Q: A tryptophan sits amid histidines and glutamates on a mostly helical face of a DNA-binding protein from Alphaproteobacteria. That is the target, and the binder is an antibody Fv.

Target sequence: MLSKPFMTTQEIAELLKVREPTVRSWIHHQELRAIRLGREFRVAVKDLEAFVNEHATRAPSSGRETKDG

Starting Fv: VH: DVKLQESGGGLVQPGGSLKLSCAASGFTVSSYSMSWVRQTPEKRLEWVAYITPGRGNTYYPDTVKGRFTISRDNAKNTLYLQMNSLKEDTAMYYCARGGDGIENPLLLAVWGAGTTVTVSS VL: DIQMTQSPSSLSASLGGKVTITCKASQDIFKELAWYQHKPGKGPRLLIHYADELEPGIPSRFSGSGSGRDYSFSISNLEPEDIATYYCLQIFGPYTFGGGTKLEIK

This is the structural model for those sequences.
């Protein structure tokens, strides 16, 4: 039941060494997918990994991983 | 050297359509959050479109939702704004890139010089 | 939507002087606020992010401060190249800009 596949915004902030409101701003801008659980958010580890990978440094010549939104 | 260059602006009649382009150099368009922001004749800045990196989810304010479409072509490293059913949309249109890394992806960090759209009968 | 109220809408100051511009948010934005300089014929230039963090290459005579809903931006030792319109932007929620401040040197 208490699976490690979900994280809170505070846990994400600690992991990534950013401020917790910054994580909330990612969610409000739909950059980071989250599930609302009452007054809180839960983020699946897969969605956090996708977010981090989308912002990883990439070579300038590589631009065809996704077509559109 | 990171640069953004908008093009495709011009004079268009009410109800018409126009497609803007934003050519990017020095970075890969799909790796950053990208936005379109316009400056109205009253000198107000208004966000009009946003696309996320990677998967490319798109978002719009109510003022343009359903009329404007943001998109990108990764092979051409170019961002687009398709504008339909033009009405009170006269403005200077800028493209803007998000910040580097995960700390500031939402920061509108790099801007082009803009392209002018005039809606006039 | 988060409303940003920027004051004043215009101001005039002497070379070498100091000016202060304010932005007030309709709710707490947790310092997720940036300041931009905009000159005709160019795109906006990012000066400050996170309310008070100066961007690389921006002179230290530019500064920002604030928290919660209340934010300030100052330019000291005004120079001719500072003639521009200045905007705040909140990025905590969907982007909204302040109404802008046109700075003139008299």

How should I read the mutants?

A: Structures and outcomes are all computed, so every statement about binding rests on a prediction rather than a measurement. Each mutant is compared with the baseline, the best design so far. Binder residues carry VH or VL, the others are the target's, and numbering runs sequentially along each chain.

Q: VH S31, in CDR-H1, only grazes E54. What does VH S31A do?

A: The replacement is predicted to be tolerated, and the baseline stays. Alanine grazes E54 too, so the hydroxyl probably contributes little.

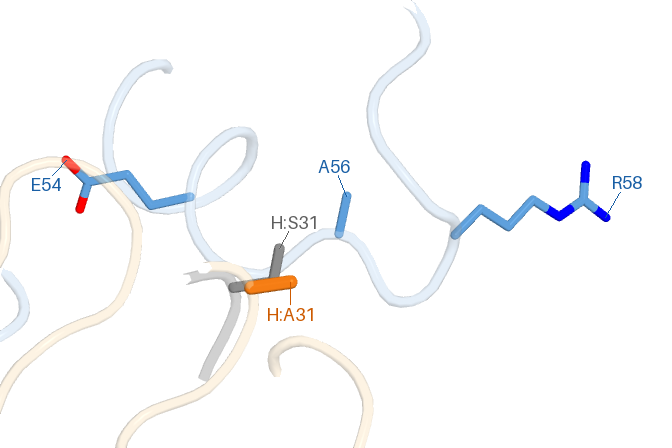
VH S31A near E54, A56 and R58, with the old side chain gray, the new one orange and target residues blue. Dashes in these pictures mark polar contacts in a single prediction; only those that persist from model to model count as bonds in the text.

Q: Its neighbor VH S30 makes faint contact with E65. What about VH S30Y?

A: Predicted affinity is about the same, so serine stays. The tyrosine finds no lasting partner, which suggests that bulk here goes unused.

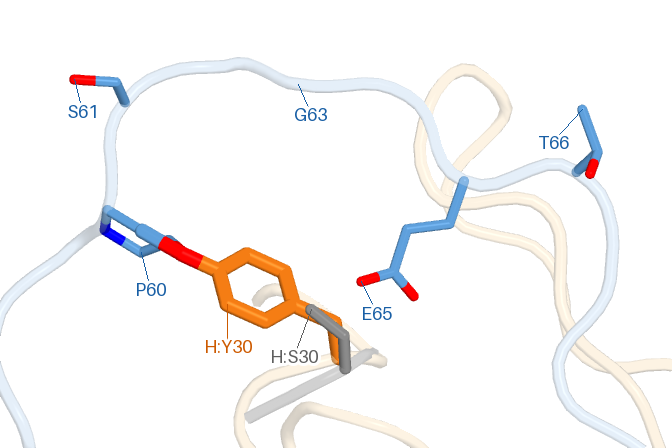
VH S30Y with target residues P60, S61, G63, E65 and T66.

Q: In CDR-H2, VH T52 rests against E31, and VH P53 against E54 and H55. In CDR-L3, VL Y95 lies on H29. What if VH T52Y, VH P53Y and VL Y95T come together?

A: The mutant ranks lower and is dropped. It has no reliably modelled pose, so its contacts are unknown. Two adjacent tyrosines may crowd the loop, or H29 may miss its aromatic partner, but no single replacement can be blamed.

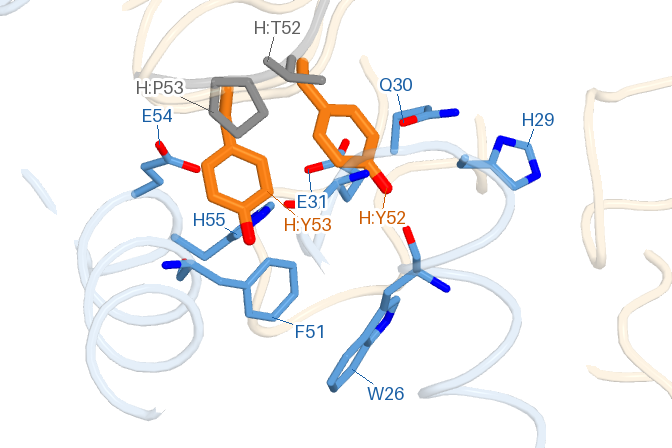
VH T52Y and VH P53Y laid onto the earlier pose, near W26, E31, E54 and H55.

Q: VH I51, also in CDR-H2, has no consistent contact with the target. How does VH I51K fare?

A: It is predicted to bind better and becomes the baseline. The lysine forms a salt bridge with D68, near the end of the target sequence. VH N57 gains a hydrogen bond to the Q30 backbone, while VH L106 leaves E31. The new charge pair is a plausible cause, though the surrounding adjustments may contribute.

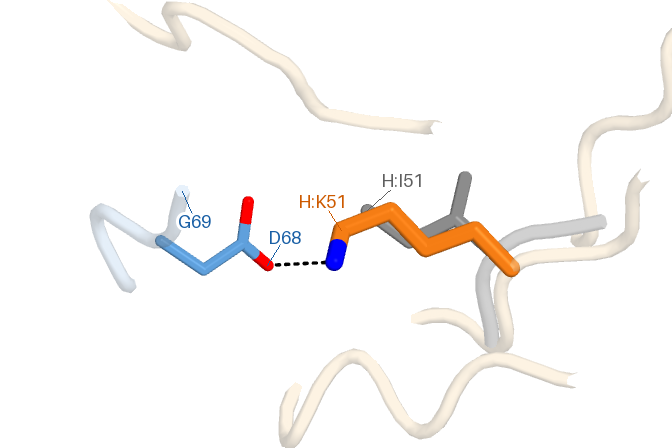
VH I51K beside D68 and G69.

Q: Next door, VH Y50 lies against H29 and E31 and hydrogen-bonds to E31. What happens with VH Y50K?

A: The modelled interface improves, and the lysine is carried forward. It hydrogen-bonds to H29 and forms a salt bridge with E31. The pose shifts: VH T52 now bonds to E54 and VH Y59 to the Q30 backbone, while hydrogen bonds from VH S33, VH N57 and VH I102 disappear. A positive charge probably suits the E31 carboxylate better than a neutral hydroxyl does.

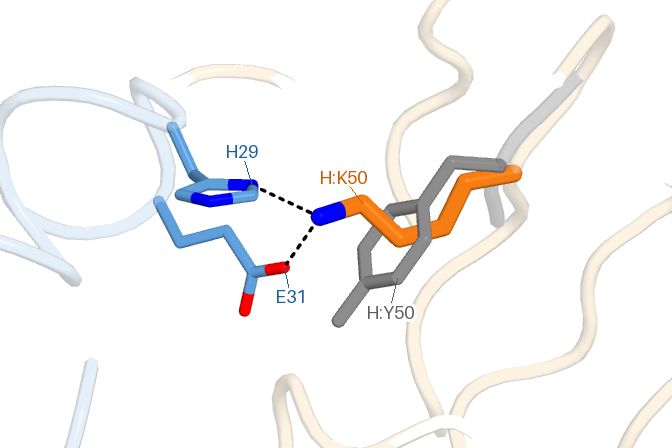
VH Y50K with H29 and E31, the old binder laid onto the new pose.

Q: VH P53 still sits against E54 and H55. What does VH P53I do alone?

A: Predicted affinity is lower, so proline stays. Isoleucine touches the same two residues, but the pose moves, VH T52 loses its bond to E54, and VH Y59 comes off E31. Proline's compact, rigid ring may hold the loop in a shape that fits.

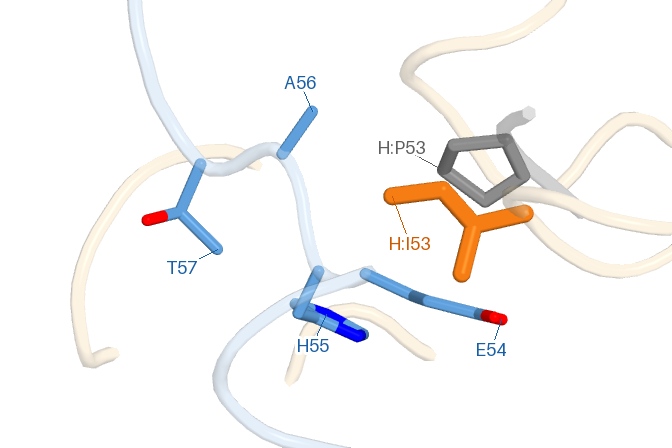
VH P53I alongside E54, H55, A56 and T57.

Q: VL I91, in CDR-L3, hydrogen-bonds to H29 through its backbone. And VL I91V?

A: This replacement is predicted to be damaging and is discarded. Valine keeps the backbone bond, so the contacts don't explain the result. The missing methyl group might support the loop from within.

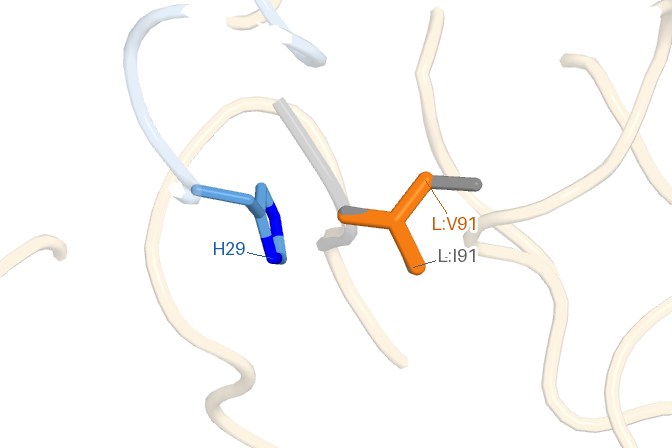
VL I91V next to H29.

Q: VH Y59, in CDR-H2, leans on Q30 and E31 and bonds to the Q30 backbone. What comes of VH Y59K?

A: It ranks about level, leaving the baseline unchanged. Lysine keeps only the packing against Q30 and forms no salt bridge. In a shifted pose, VH S33 and VH L106 regain E31, while VH T52 loses its bond to E54. The gains and losses seem to cancel.

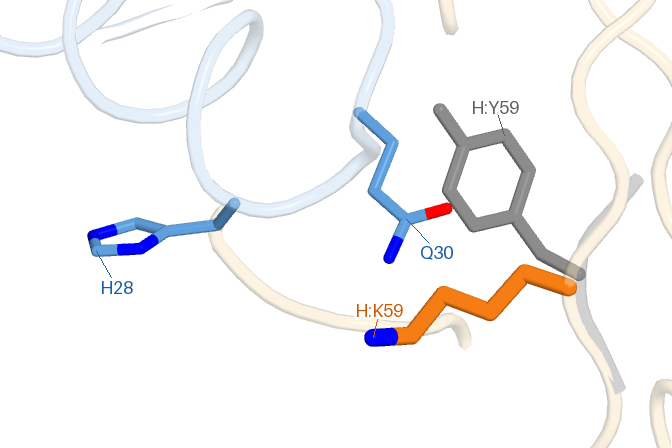
VH Y59K near H28 and Q30, the old binder laid onto the new pose.

Q: Back at VH P53, which contacts E54 and H55, what about VH P53L?

A: The modelled interface deteriorates, and proline is retained. Like isoleucine, leucine reaches both residues but shifts the pose and costs the bond between VH T52 and E54. The repeated pattern suggests that loop geometry matters more here than hydrophobic surface.

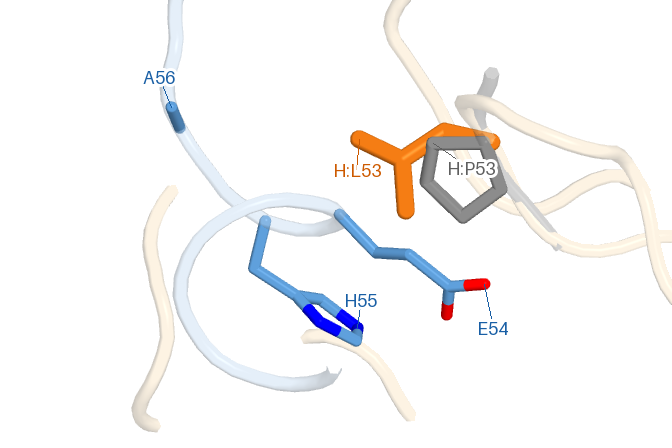
VH P53L with E54, H55 and A56, the old binder laid onto the new pose.

Q: VH P105, in CDR-H3, touches only H55. How does VH P105L compare?

A: Predicted affinity is higher, and this mutant becomes the baseline. Leucine contacts W26 and F51 as well as H55. VH T52 also settles against H55, while VH P53 leaves E54. The longer side chain probably helps by reaching into an aromatic cluster that proline only borders.

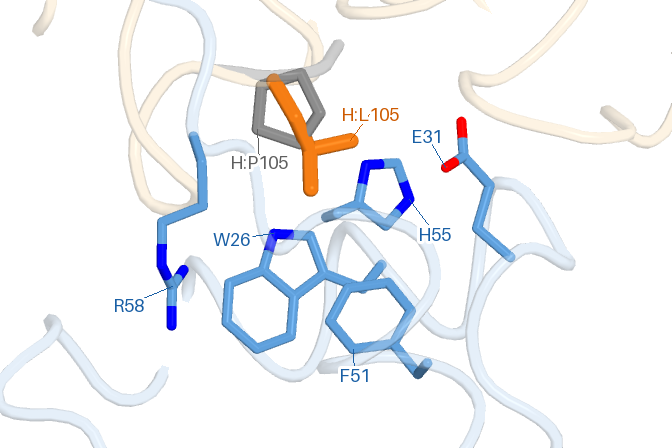
VH P105L among W26, E31, F51, H55 and R58.

Q: VL F92, in CDR-L3, covers P21, R24 and H28. What does VL F92Y change?

A: Predicted binding is essentially unchanged, so phenylalanine stays. Tyrosine keeps the packing and adds hydrogen bonds to R24 and H28. These may merely replace bonds that the polar groups would otherwise make with water.

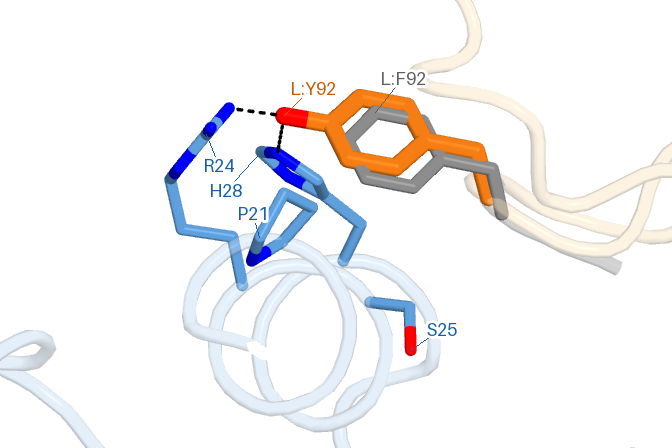
VL F92Y with P21, R24, S25 and H28.

Q: VH L105 lies against W26, F51 and H55. VL E32, in CDR-L1, hydrogen-bonds to T22, and the backbone of VL G93, in CDR-L3, bonds to H29. What about VH L105N, VL E32Q and VL G93T together?

A: The combination is predicted to be advantageous, and all three enter the baseline. VH N105 gives up F51 but hydrogen-bonds to W26, E31 and H55. VL Q32 trades the T22 bond for packing on P21, and VL T93 keeps the backbone bond while adding contact with H28. Elsewhere, VL P94 meets H29 and the VH R55 backbone bonds to E54, while VH T52 loses E54 and H55, and VL F92 leaves P21.

Tryptophan and histidine carry ring nitrogens, so an amide can plausibly engage this cluster as well as a hydrocarbon can. The credit, however, belongs to the three replacements jointly.

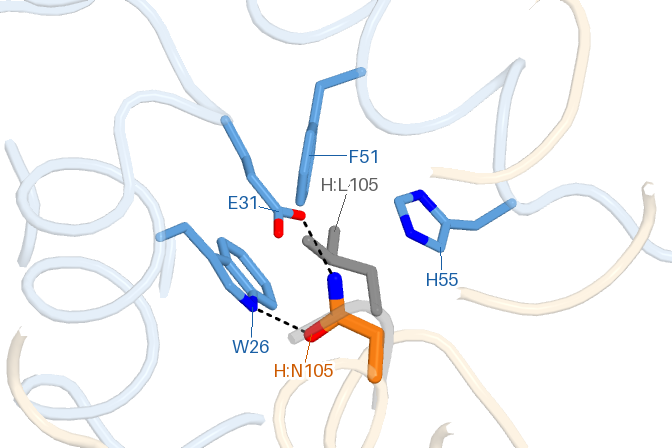
VH L105N among W26, E31, F51 and H55.

Q: VH K50 bonds to H29 and pairs with E31. What does restoring tyrosine, VH K50Y, do in this setting?

A: It is predicted to bind worse, so lysine remains. Tyrosine touches and hydrogen-bonds to E31, but the salt bridge and the H29 bond vanish, as does the VH R55 backbone bond. New bonds from VH T52 and VH N57 to E54, and from VL Q32 to T22, evidently don't compensate. Lysine ranks above tyrosine in two backgrounds, which supports the charge explanation.

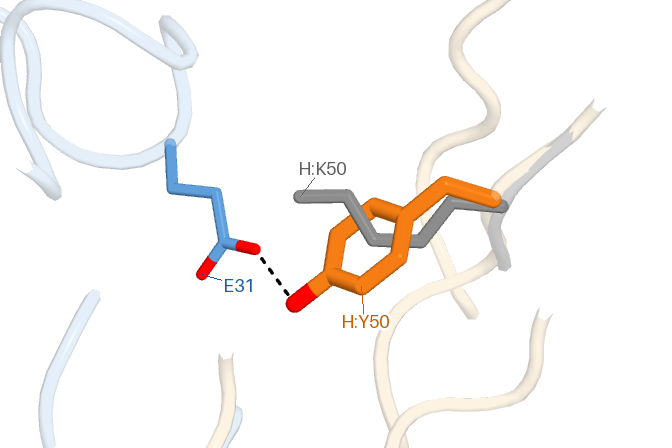
VH K50Y beside E31, the old binder laid onto the new pose.

Q: VH R55, in CDR-H2, now bonds to E54 through its backbone. And VH R55K?

A: The replacement is predicted to be neutral, and arginine is kept. Lysine holds no steady contact, so that backbone bond appears dispensable.

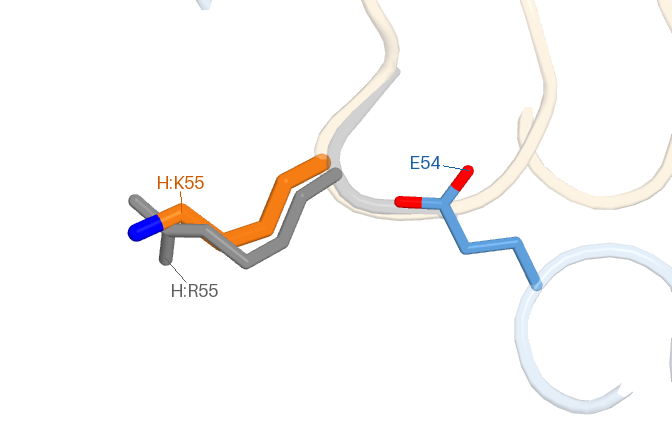
VH R55K near E54.

Q: VH Y59 touches Q30 and E31 and bonds to the Q30 backbone. VH I102, in CDR-H3, nestles against W26, F51, V52 and H55. VL T93 contacts H28 and has its backbone bond to H29. What about VH Y59A, VH I102L and VL T93S?

A: This mutant ranks lower and is set aside. VH A59 loses touch with the target. VH L102 gains a backbone bond to W26 but loses V52, and VL S93 keeps H28 but loses the H29 bond. VH E103 gains bonds to T22 and the R19 backbone, VH K50 adds packing on E31, and VH R55 loses its E54 bond. Thinner contact along H29, Q30 and E31 could be responsible, but the replacements' effects can't be separated.

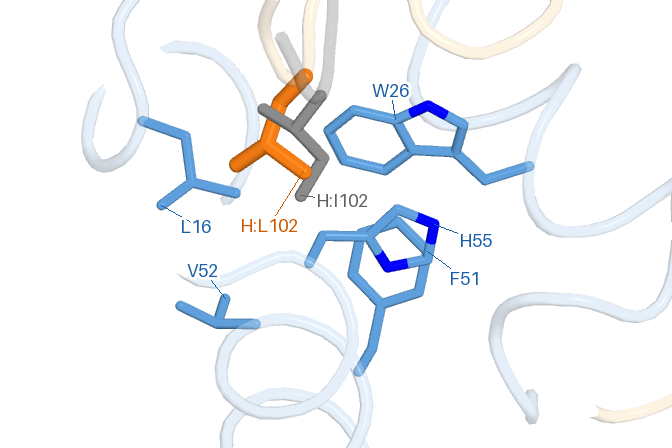
VH I102L with L16, W26, F51, V52 and H55.

Q: Which design is best overall?

A: The one carrying VH Y50K, VH I51K, VH P105N, VL E32Q and VL G93T. It ranks far higher than the start, and its interface is predicted with confidence.

Final Fv: VH: DVKLQESGGGLVQPGGSLKLSCAASGFTVSSYSMSWVRQTPEKRLEWVAKKTPGRGNTYYPDTVKGRFTISRDNAKNTLYLQMNSLKEDTAMYYCARGGDGIENNLLLAVWGAGTTVTVSS VL: DIQMTQSPSSLSASLGGKVTITCKASQDIFKQLAWYQHKPGKGPRLLIHYADELEPGIPSRFSGSGSGRDYSFSISNLEPEDIATYYCLQIFTPYTFGGGTKLEIK

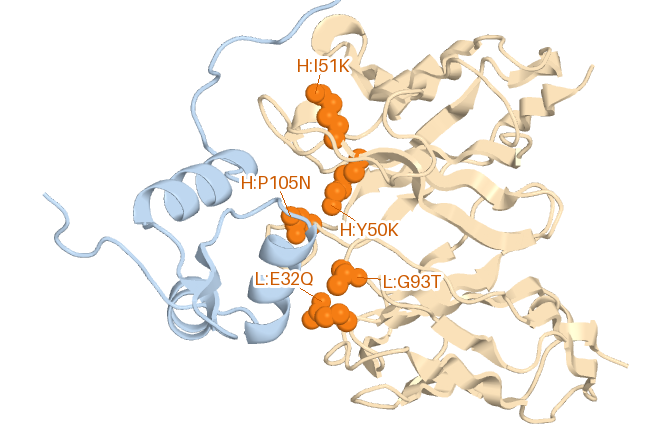
The final complex, target pale blue and binder pale orange, with side chains that differ from the start as orange spheres.

Q: What does this target want from a binder?

A: The predictions favor lysine at VH 50, placed between H29 and E31. They also favor lysine at VH 51, although its salt bridge to D68 is not among the final contacts. Around W26 and H55, they favor hydrophobic packing from VH I102 and a far-reaching side chain at VH 105: leucine, or hydrogen-bonding asparagine when accompanied by VL Q32 and VL T93.

CDR-L3 holds H28 and H29 through backbone bonds and packing, with either phenylalanine or tyrosine at VL 92. VH L106 against W26 and the salt bridge from VL E53 to R19 complete the core of the modelled interface, though neither position is varied.

The predictions argue against swapping VH P53 for larger hydrophobic residues, shortening VL I91 to valine, or returning VH 50 to tyrosine. The replacements at VH 30, 31 and 55 offer no predicted gain, and extra hydrogen bonds alone are no guarantee of one.